Mutating a helical minibinder against the folate-binding protein YgfZ

The starting design was a 68-residue minibinder that laid two helices across a patch of loops and helices on its target, the folate-binding protein YgfZ from Alphaproteobacteria. Structures and binding outcomes alike were computer predictions, not measurements.

Target sequence: MIEIHKNRAIITLSGPERQSLLQGIITNNIDRLNHEPAIYSALLTPQGKFLYDFILSERDNSIYMDCEAQFQPALLQRLMMYRLRRDVEILDRNEQYTIITSSQPLDEYGFSFSDPRYPDLGYRAIVENMPEGSNDKPYHMRRISLGIPEGTHDFIMDKSTILEGHFEALNGVDFKKGCYVGQEVTARMKYRGKVKKQMFPVTLSGSAPEFGSFIMDKNGNKIGDLRSRCDKNAIALFNVEKMEFGKEYSCCDIKVTPFMPAFLKEKRHE

Starting binder sequence: MSKEEKKIIKEIEEEFDKLFDIVYDLDDAVKKAFKGSDDYEEFLKLEAELGLIDEGLYERKKELLKKV

Folding the sequences together gives this model.
């Protein structure tokens, strides 16, 4: 089944300095596009706070930035402010392209690739002509059940950090690349600080409470808050010192039980 | 690595930490000054300038550490 993403947008970056521009402002290593079909990354504030995430791919000497449609105009403006005098053309392509996903390969629908974050997310394609398909709810059910945070569904702009959302395990940050905006604080958190809050998938006993609802232990202490939700699955941010996987917590009279996502089990081994 | 080289590296990192902290304090001041403002374009311009300073400081620190 094909999932159609009307809430995603495309920015293209063309011209000889497109990679050097992005390399100085995104969290991942743009050089990976020379041998990988797509990468996951983000743009941060100078203080290392999350602003936008996106999936980048390259074909025909243009980089395609697949981002949240709601924030695409602001992201475009910020890219233009960072461009300065570089020879890069940055264009809104929302009217030309649609993002589709599937658990099955999408080779027949145009430029497609396996999701760079985690293989079980399936496949993505950038298409000019919208095919028949469902809305994006089955994709988000799959994403949330896997515990994979995404954009403003899970991150709070200018407040969240990418380490709270497992960017290292999800291949969204390169700690060994060159310089980028927000790197110093991000490196401090990884190497000098302790990541005190992290997002994890949860199961719910009933209808999901609203985004931001507090998760409480048996003593009424806040230990986290709810983020994206779909059906009886959700993602929540937890204080990792106060939570235990498999333990039942409460959120608006709904039982909330965190579990260890598969993508962390594999990365912890590596 | 010699004892002297380790001392020089630590001094460089400490001085750059101070520079980064000044940039972050300035970023906080920019956000506070523009809270509730409708001048979003000017805010983004200042944020981008601070971002370029941040990125440039990291690059300079890395280059200087390589010379040690």
């Amino acid at each position: 089944m094909i999932e159609i993403h009307k809430n995603r947008a495309i920015i293209t970056l063309s011209g000889p300095e497109r990679q050097s521009l992005l390399q100085g402002i995104i969290t991942n290593n743009i050089d990976r596009l020379n041998h990988e079909p797509a990468i996951y990354s983000a743009l941060l504030t100078p203080q290392g706070k999350f602003l936008y995430d996106f999936i980048l791919s390259e074909r025909d000497n243009s980089i395609y930035m697949d981002c949240e449609a709601q924030f695409q105009p602001a992201l475009l403006q910020r890219l233009m402010m960072y461009r300065l005098r570089r020879d890069v053309e940055i264009l809104d392509r929302n009217e030309q392209y649609t993002i589709i996903t599937s658990s099955q390969p999408l080779d027949e629908y145009g430029f497609s690739f396996s999701d760079p974050r985690y293989p079980d997310l399936g496949y993505r394609a950038i298409v000019e002509n919208m095919p028949e398909g469902s809305n994006d709810k089955p994709y988000h059910m799959r994403r949330i059940s896997l515990g994979i945070p995404e954009g403003t569904h899970d991150f709070i702009m200018d407040k969240s950090t990418i380490l709270e959302g497992h960017f290292e395990a999800l291949n969204g940050v390169d700690f060994k690349k060159g310089c980028y905006v927000g790197q110093e604080v991000t490196a401090r958190m990884k190497y000098r600080g302790k990541v005190k809050k992290q997002m994890f998938p949860v199961t719910l006993s009933g209808s999901a409470p609203e985004f931001g609802s507090f998760i409480m232990d048996k003593n009424g202490n806040k230990i986290g808050d709810l983020r994206s939700r779909c059906d009886k699955n959700a993602i929540a941010l937890f204080n990792v010192e106060k939570m235990e996987f498999g333990k039942e917590y409460s959120c608006c009279d709904i039982k909330v039980t965190p579990f260890m996502p598969a993508f962390l089990k594999e990365k912890r081994h590596e | 690595m010699s004892k002297e080289e380790k001392k020089i590296i630590k001094e460089i990192e400490e001085e750059f930490d101070k520079l980064f902290d000044i940039v972050y304090d300035l970023d906080d001041a920019v956000k506070k000054a523009f809270k509730g403002s409708d001048d979003y374009e000017e805010f983004l311009k200042l944020e981008a300038e601070l971002g370029l300073i941040d990125e440039g400081l990291y690059e300079r620190k890395k280059e200087l550490l390589k010379k040690v």

The binder's first helix made mostly polar contacts, running from target R188 and R192 past Q47 to D158. The second lay against target M81 and Y82, then followed the target stretch from C179 to E184. Each mutant was built on and compared with the current lead, initially this design.

D21Y, in the first helix, left the design a weaker predicted binder. The aspartate had formed a salt bridge with target R188, and the mutant could not be placed reliably. A bulky ring may have fitted poorly beside that arginine.

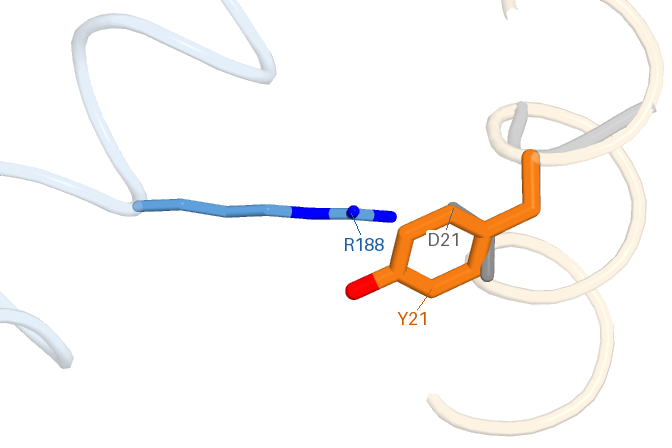
D21Y laid onto the earlier design's pose, with the old side chain gray, the new one orange and target R188 blue. Here and below, any dashes link polar atoms that lie close in one sampled model; the text goes by what most predictions agree on, which may be fewer bonds.

For Y24S, a turn further along, the computed verdict was unfavorable. The tyrosine had rested against target P46, Q47 and V185, with a backbone hydrogen bond to Q47. No dependable pose emerged with serine, which was probably too small to cover that surface.

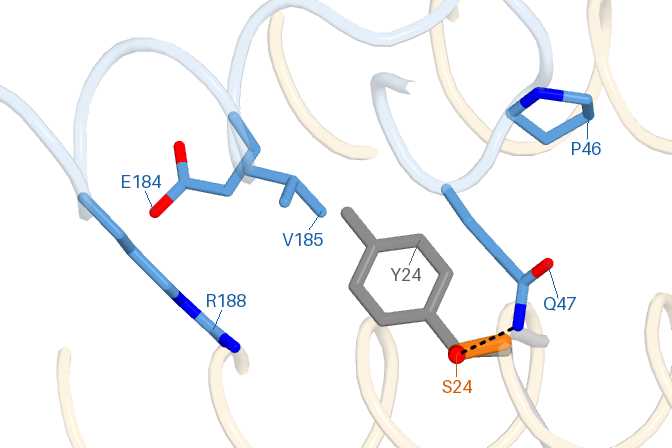
Y24S with target P46, Q47, E184, V185 and R188.

The binder bearing F20K was predicted to engage the target less tightly than the current lead. This first-helix phenylalanine had leaned on target E184. Lysine could in principle pair with that glutamate, but the mutant's placement was uncertain, suggesting that the ring's packing was worth more.

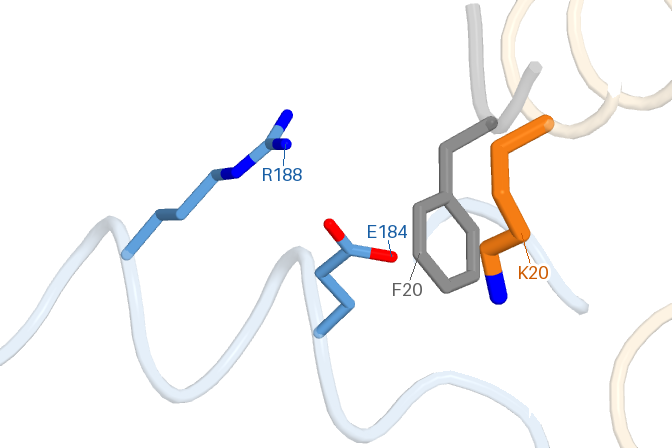
F20K with target E184 and R188.

Once E47D was introduced in the second helix, the modelled interaction weakened. The glutamate had only grazed target T45, P46, R78 and Y82, and the shorter acid gave no trustworthy pose. Such light contacts did not explain the loss.

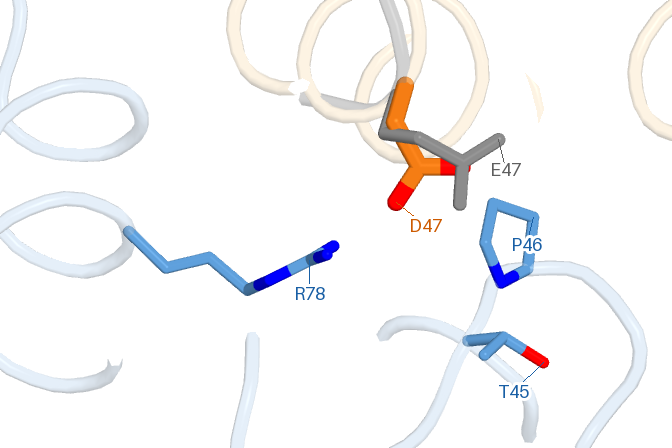
E47D laid onto the earlier pose, with target T45, P46 and R78.

The E47Q mutant performed worse than the current lead in the prediction, again without a settled pose. Aspartate had kept the charge and glutamine the length, so this position may have needed both.

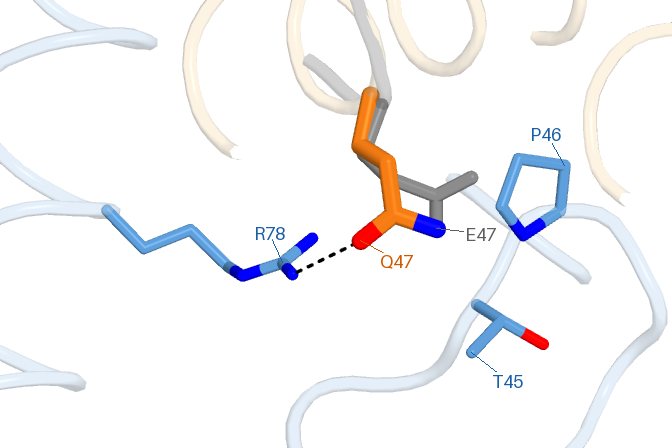
E47Q with target T45, P46 and R78.

F20R came out as affinity-reducing in the model. The ring that had lain on target E184 was gone, and the binder could not be positioned with confidence. Both basic replacements had now lost, hinting at a preference for a nonpolar side chain.

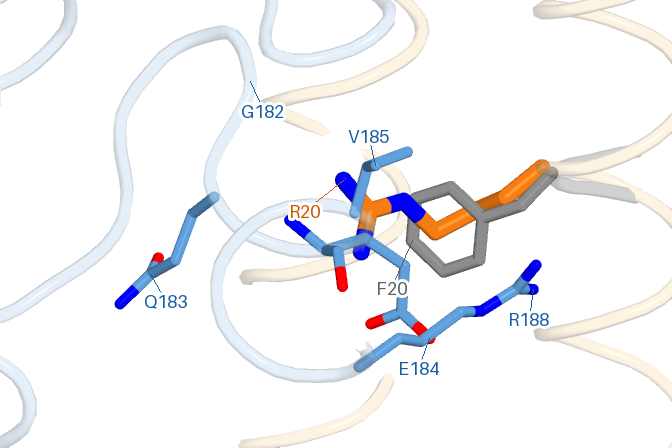
F20R laid onto the earlier pose, with target G182, Q183, E184, V185 and R188.

E41F, in the second helix, made for a weaker predicted binder. The glutamate had sat against target M81. Phenylalanine often suits a methionine neighbour, but no reliable complex resulted, and the contacts offered no clear reason.

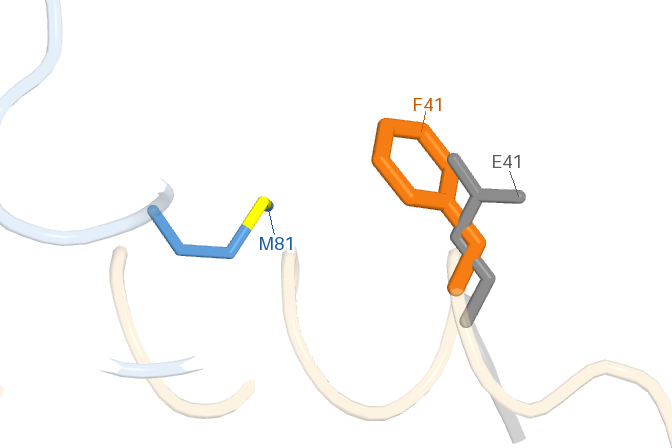
E41F with target M81.

Looking at E59K, the predicted verdict was favorable, and this mutant became the current lead. Both side chains touched target C179 from the second helix, while binder L52 lost contact with target L84 and binder E55 with target G24. Packing therefore did not explain the gain. Reversing a charge on this acidic binder may have helped, although no new salt bridge appeared.

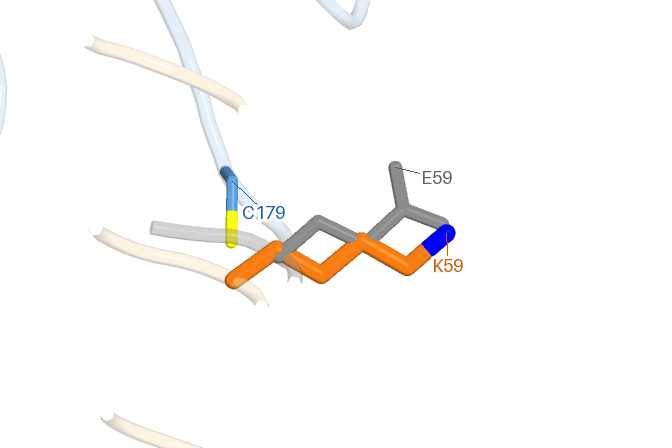
E59K with target C179.

With D27T, the binder was expected to hold the target far less tightly than the current lead did. This first-helix aspartate had both pressed against and hydrogen-bonded to target Q47, and the mutant had no convincing pose. Threonine, branched near the backbone and uncharged, probably could not reproduce that bond.

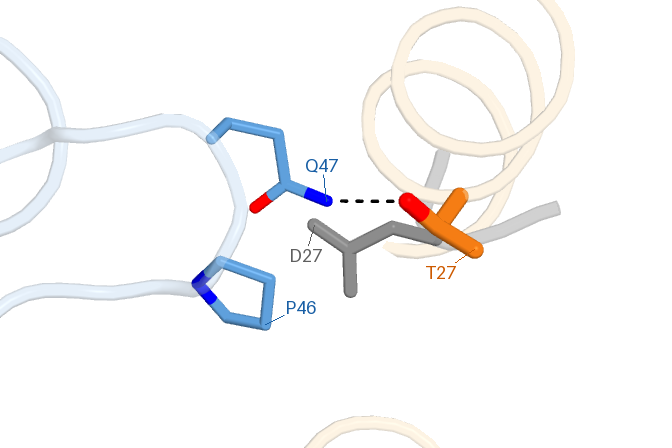
D27T with target P46 and Q47.

When Y58F went into the second helix, the computed interaction weakened. Phenylalanine kept the tyrosine's contacts with target C179, Q183 and E184, but binder L50 came away from target P46. The hydroxyl may have suited these polar neighbours or subtly influenced how the helix sat.

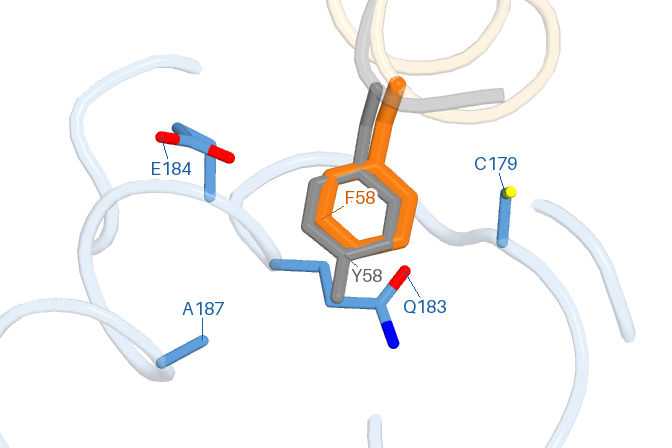
Y58F with target C179, Q183, E184 and A187.

Against the target, Y24N was predicted to perform far worse than the current lead. In the lead, the tyrosine covered target Q47 and V185 and retained the backbone hydrogen bond to Q47, whereas the mutant's position was unresolved. As with serine, a small polar group seemed a poor substitute for the ring.

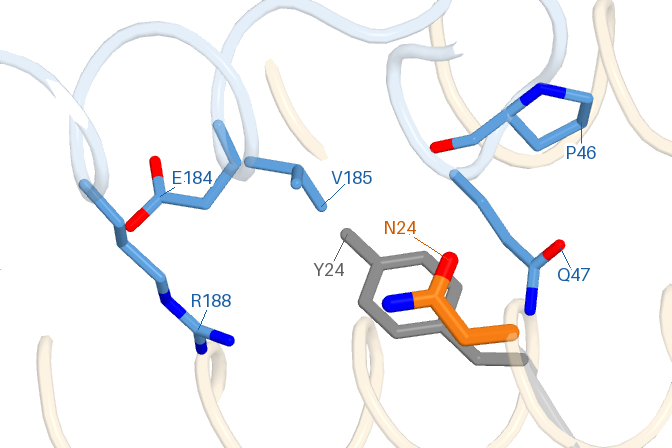
Y24N with target P46, Q47, E184, V185 and R188.

The prediction marked K45M as strongly affinity-reducing. This second-helix lysine had merely brushed target M81, and methionine yielded no credible pose. So slight a contact could not account for so large a drop.

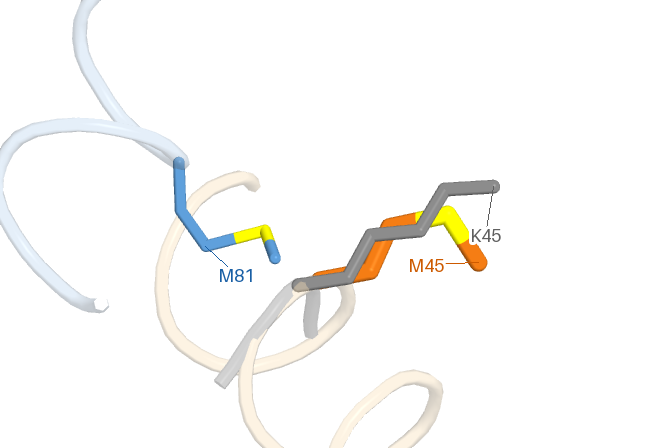
K45M laid onto the earlier pose, with target M81.

D21N left the design a stronger predicted binder and was carried forward with E59K. The salt bridge to target R188 gave way to a glancing contact, so the gain had no obvious source at the interface. Binder D17 also paired with that arginine, perhaps making a second acid dispensable. Given the tyrosine result, the position appeared to prefer something compact and neutral.

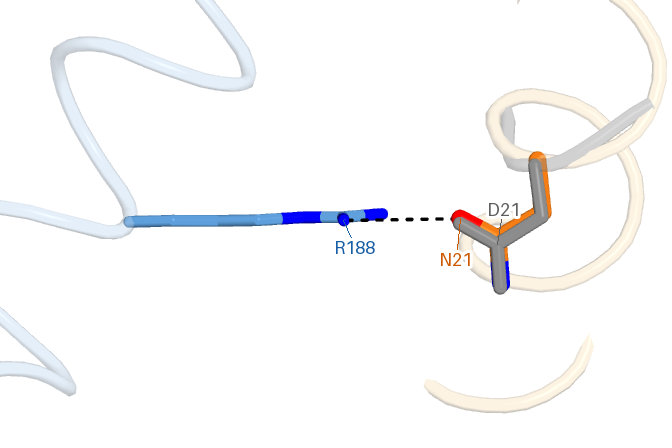
D21N with target R188.

For D54L, the modelled verdict was strongly unfavorable. From the second helix, the aspartate had hydrogen-bonded to the backbone of target G182, and the mutant could not be seated reliably. A leucine side chain cannot make that bond and probably left a polar piece of backbone without a partner.

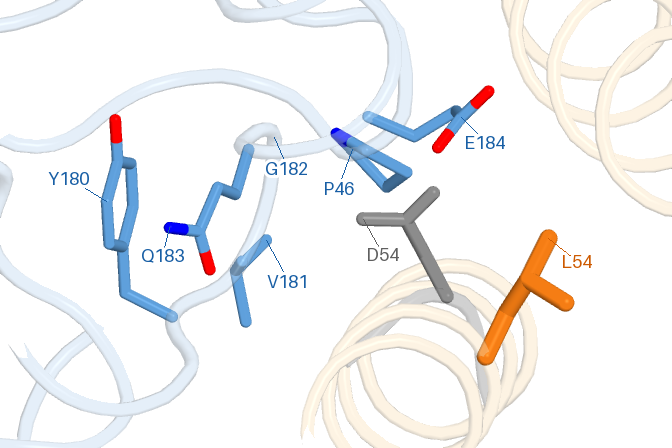
D54L laid onto the earlier pose, with target P46 and Y180 through E184.

The binder bearing E55Q was computed to engage the target more tightly than the current lead, and the mutation was kept. Glutamine preserved this second-helix position's packing against target C179, Y180 and V181 and added a hydrogen bond to the backbone of target G24. Binder L44 also gained contacts with target R78 and M81. Unlike a carboxylate, an amide can donate a hydrogen bond to a backbone carbonyl, which plausibly explained the benefit.

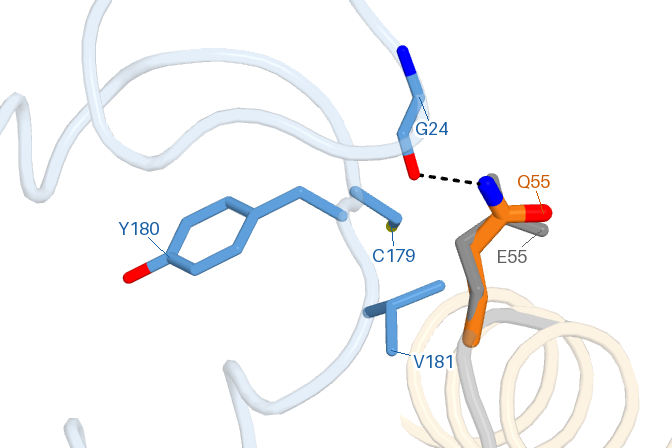
E55Q with target G24, C179, Y180 and V181.

Once K31D was introduced in the first helix, the predicted interaction weakened sharply. A salt bridge with target D158 was replaced by two negative charges close together, the likely cause. Binder D54 picked up a contact with target P46, but binder Y40 and L44 lost theirs with target Q77 and M81, respectively.

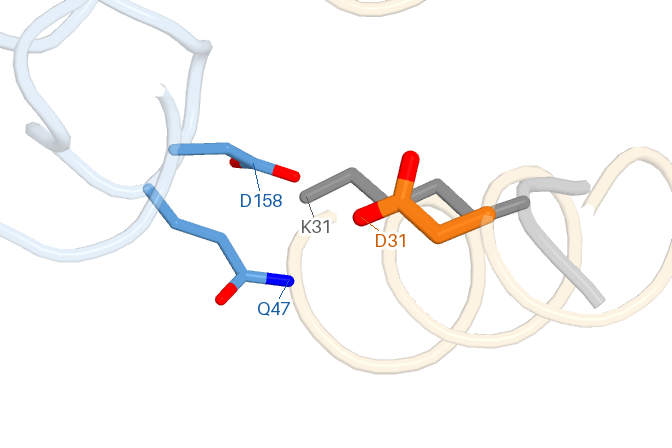
K31D with target Q47 and D158.

The D54E mutant performed about on par with the current lead in the model and was not adopted. Glutamate kept the hydrogen bond to the backbone of target G182, rested against that residue and also bonded to the backbone of target Q183 and E184. Meanwhile binder L44 lost contact with target R78 and M81, which may have cancelled any benefit.

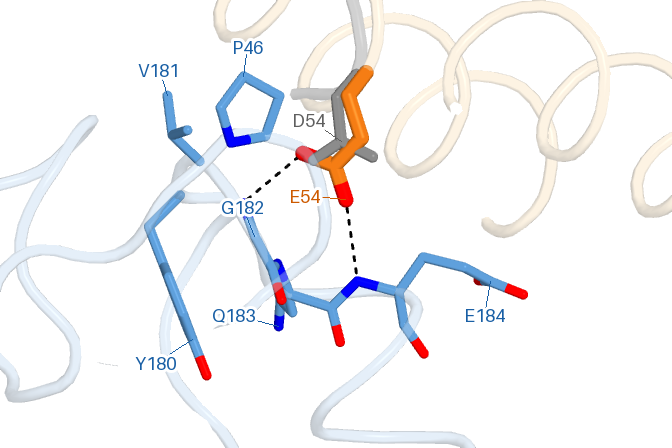
D54E with target P46 and Y180 through E184.

The best design overall combined E59K, D21N and E55Q. It was predicted to bind far better than the start, with a confidently modelled interface.

Final binder sequence: MSKEEKKIIKEIEEEFDKLFNIVYDLDDAVKKAFKGSDDYEEFLKLEAELGLIDQGLYKRKKELLKKV

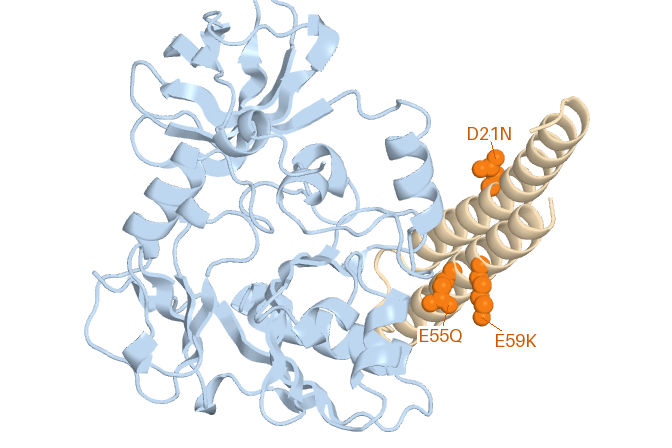
The whole final complex, with the target pale blue, the binder pale orange and the side chains that differ from the start as orange spheres.

On the binder's first helix, the predictions favored aromatic rings at 20 and 24 against target E184, V185 and Q47, an aspartate at 27 to hydrogen-bond with target Q47, and a lysine at 31 opposite target D158. A small neutral amide was preferred at 21, while binder D17, never varied, supplied the salt bridges to target R188 and R192.

On the second helix, they favored side chains that could bond to the target's backbone: an acid of either length at 54 for target G182, and glutamine at 55 for target G24. Tyrosine at 58 and lysine at 59 were preferred beside target C179, while the untested binder residues L44, A48 and L52 covered the patch around target M81 and Y82.

The predictions argued against shrinking binder Y24, swapping binder D27 for threonine, or placing a basic residue at 20, a bulky ring at 21, an acid at 31 or a hydrophobic residue at 54. They also favored keeping binder E41, K45 and E47, where modest contact with the target did not mean freedom to mutate.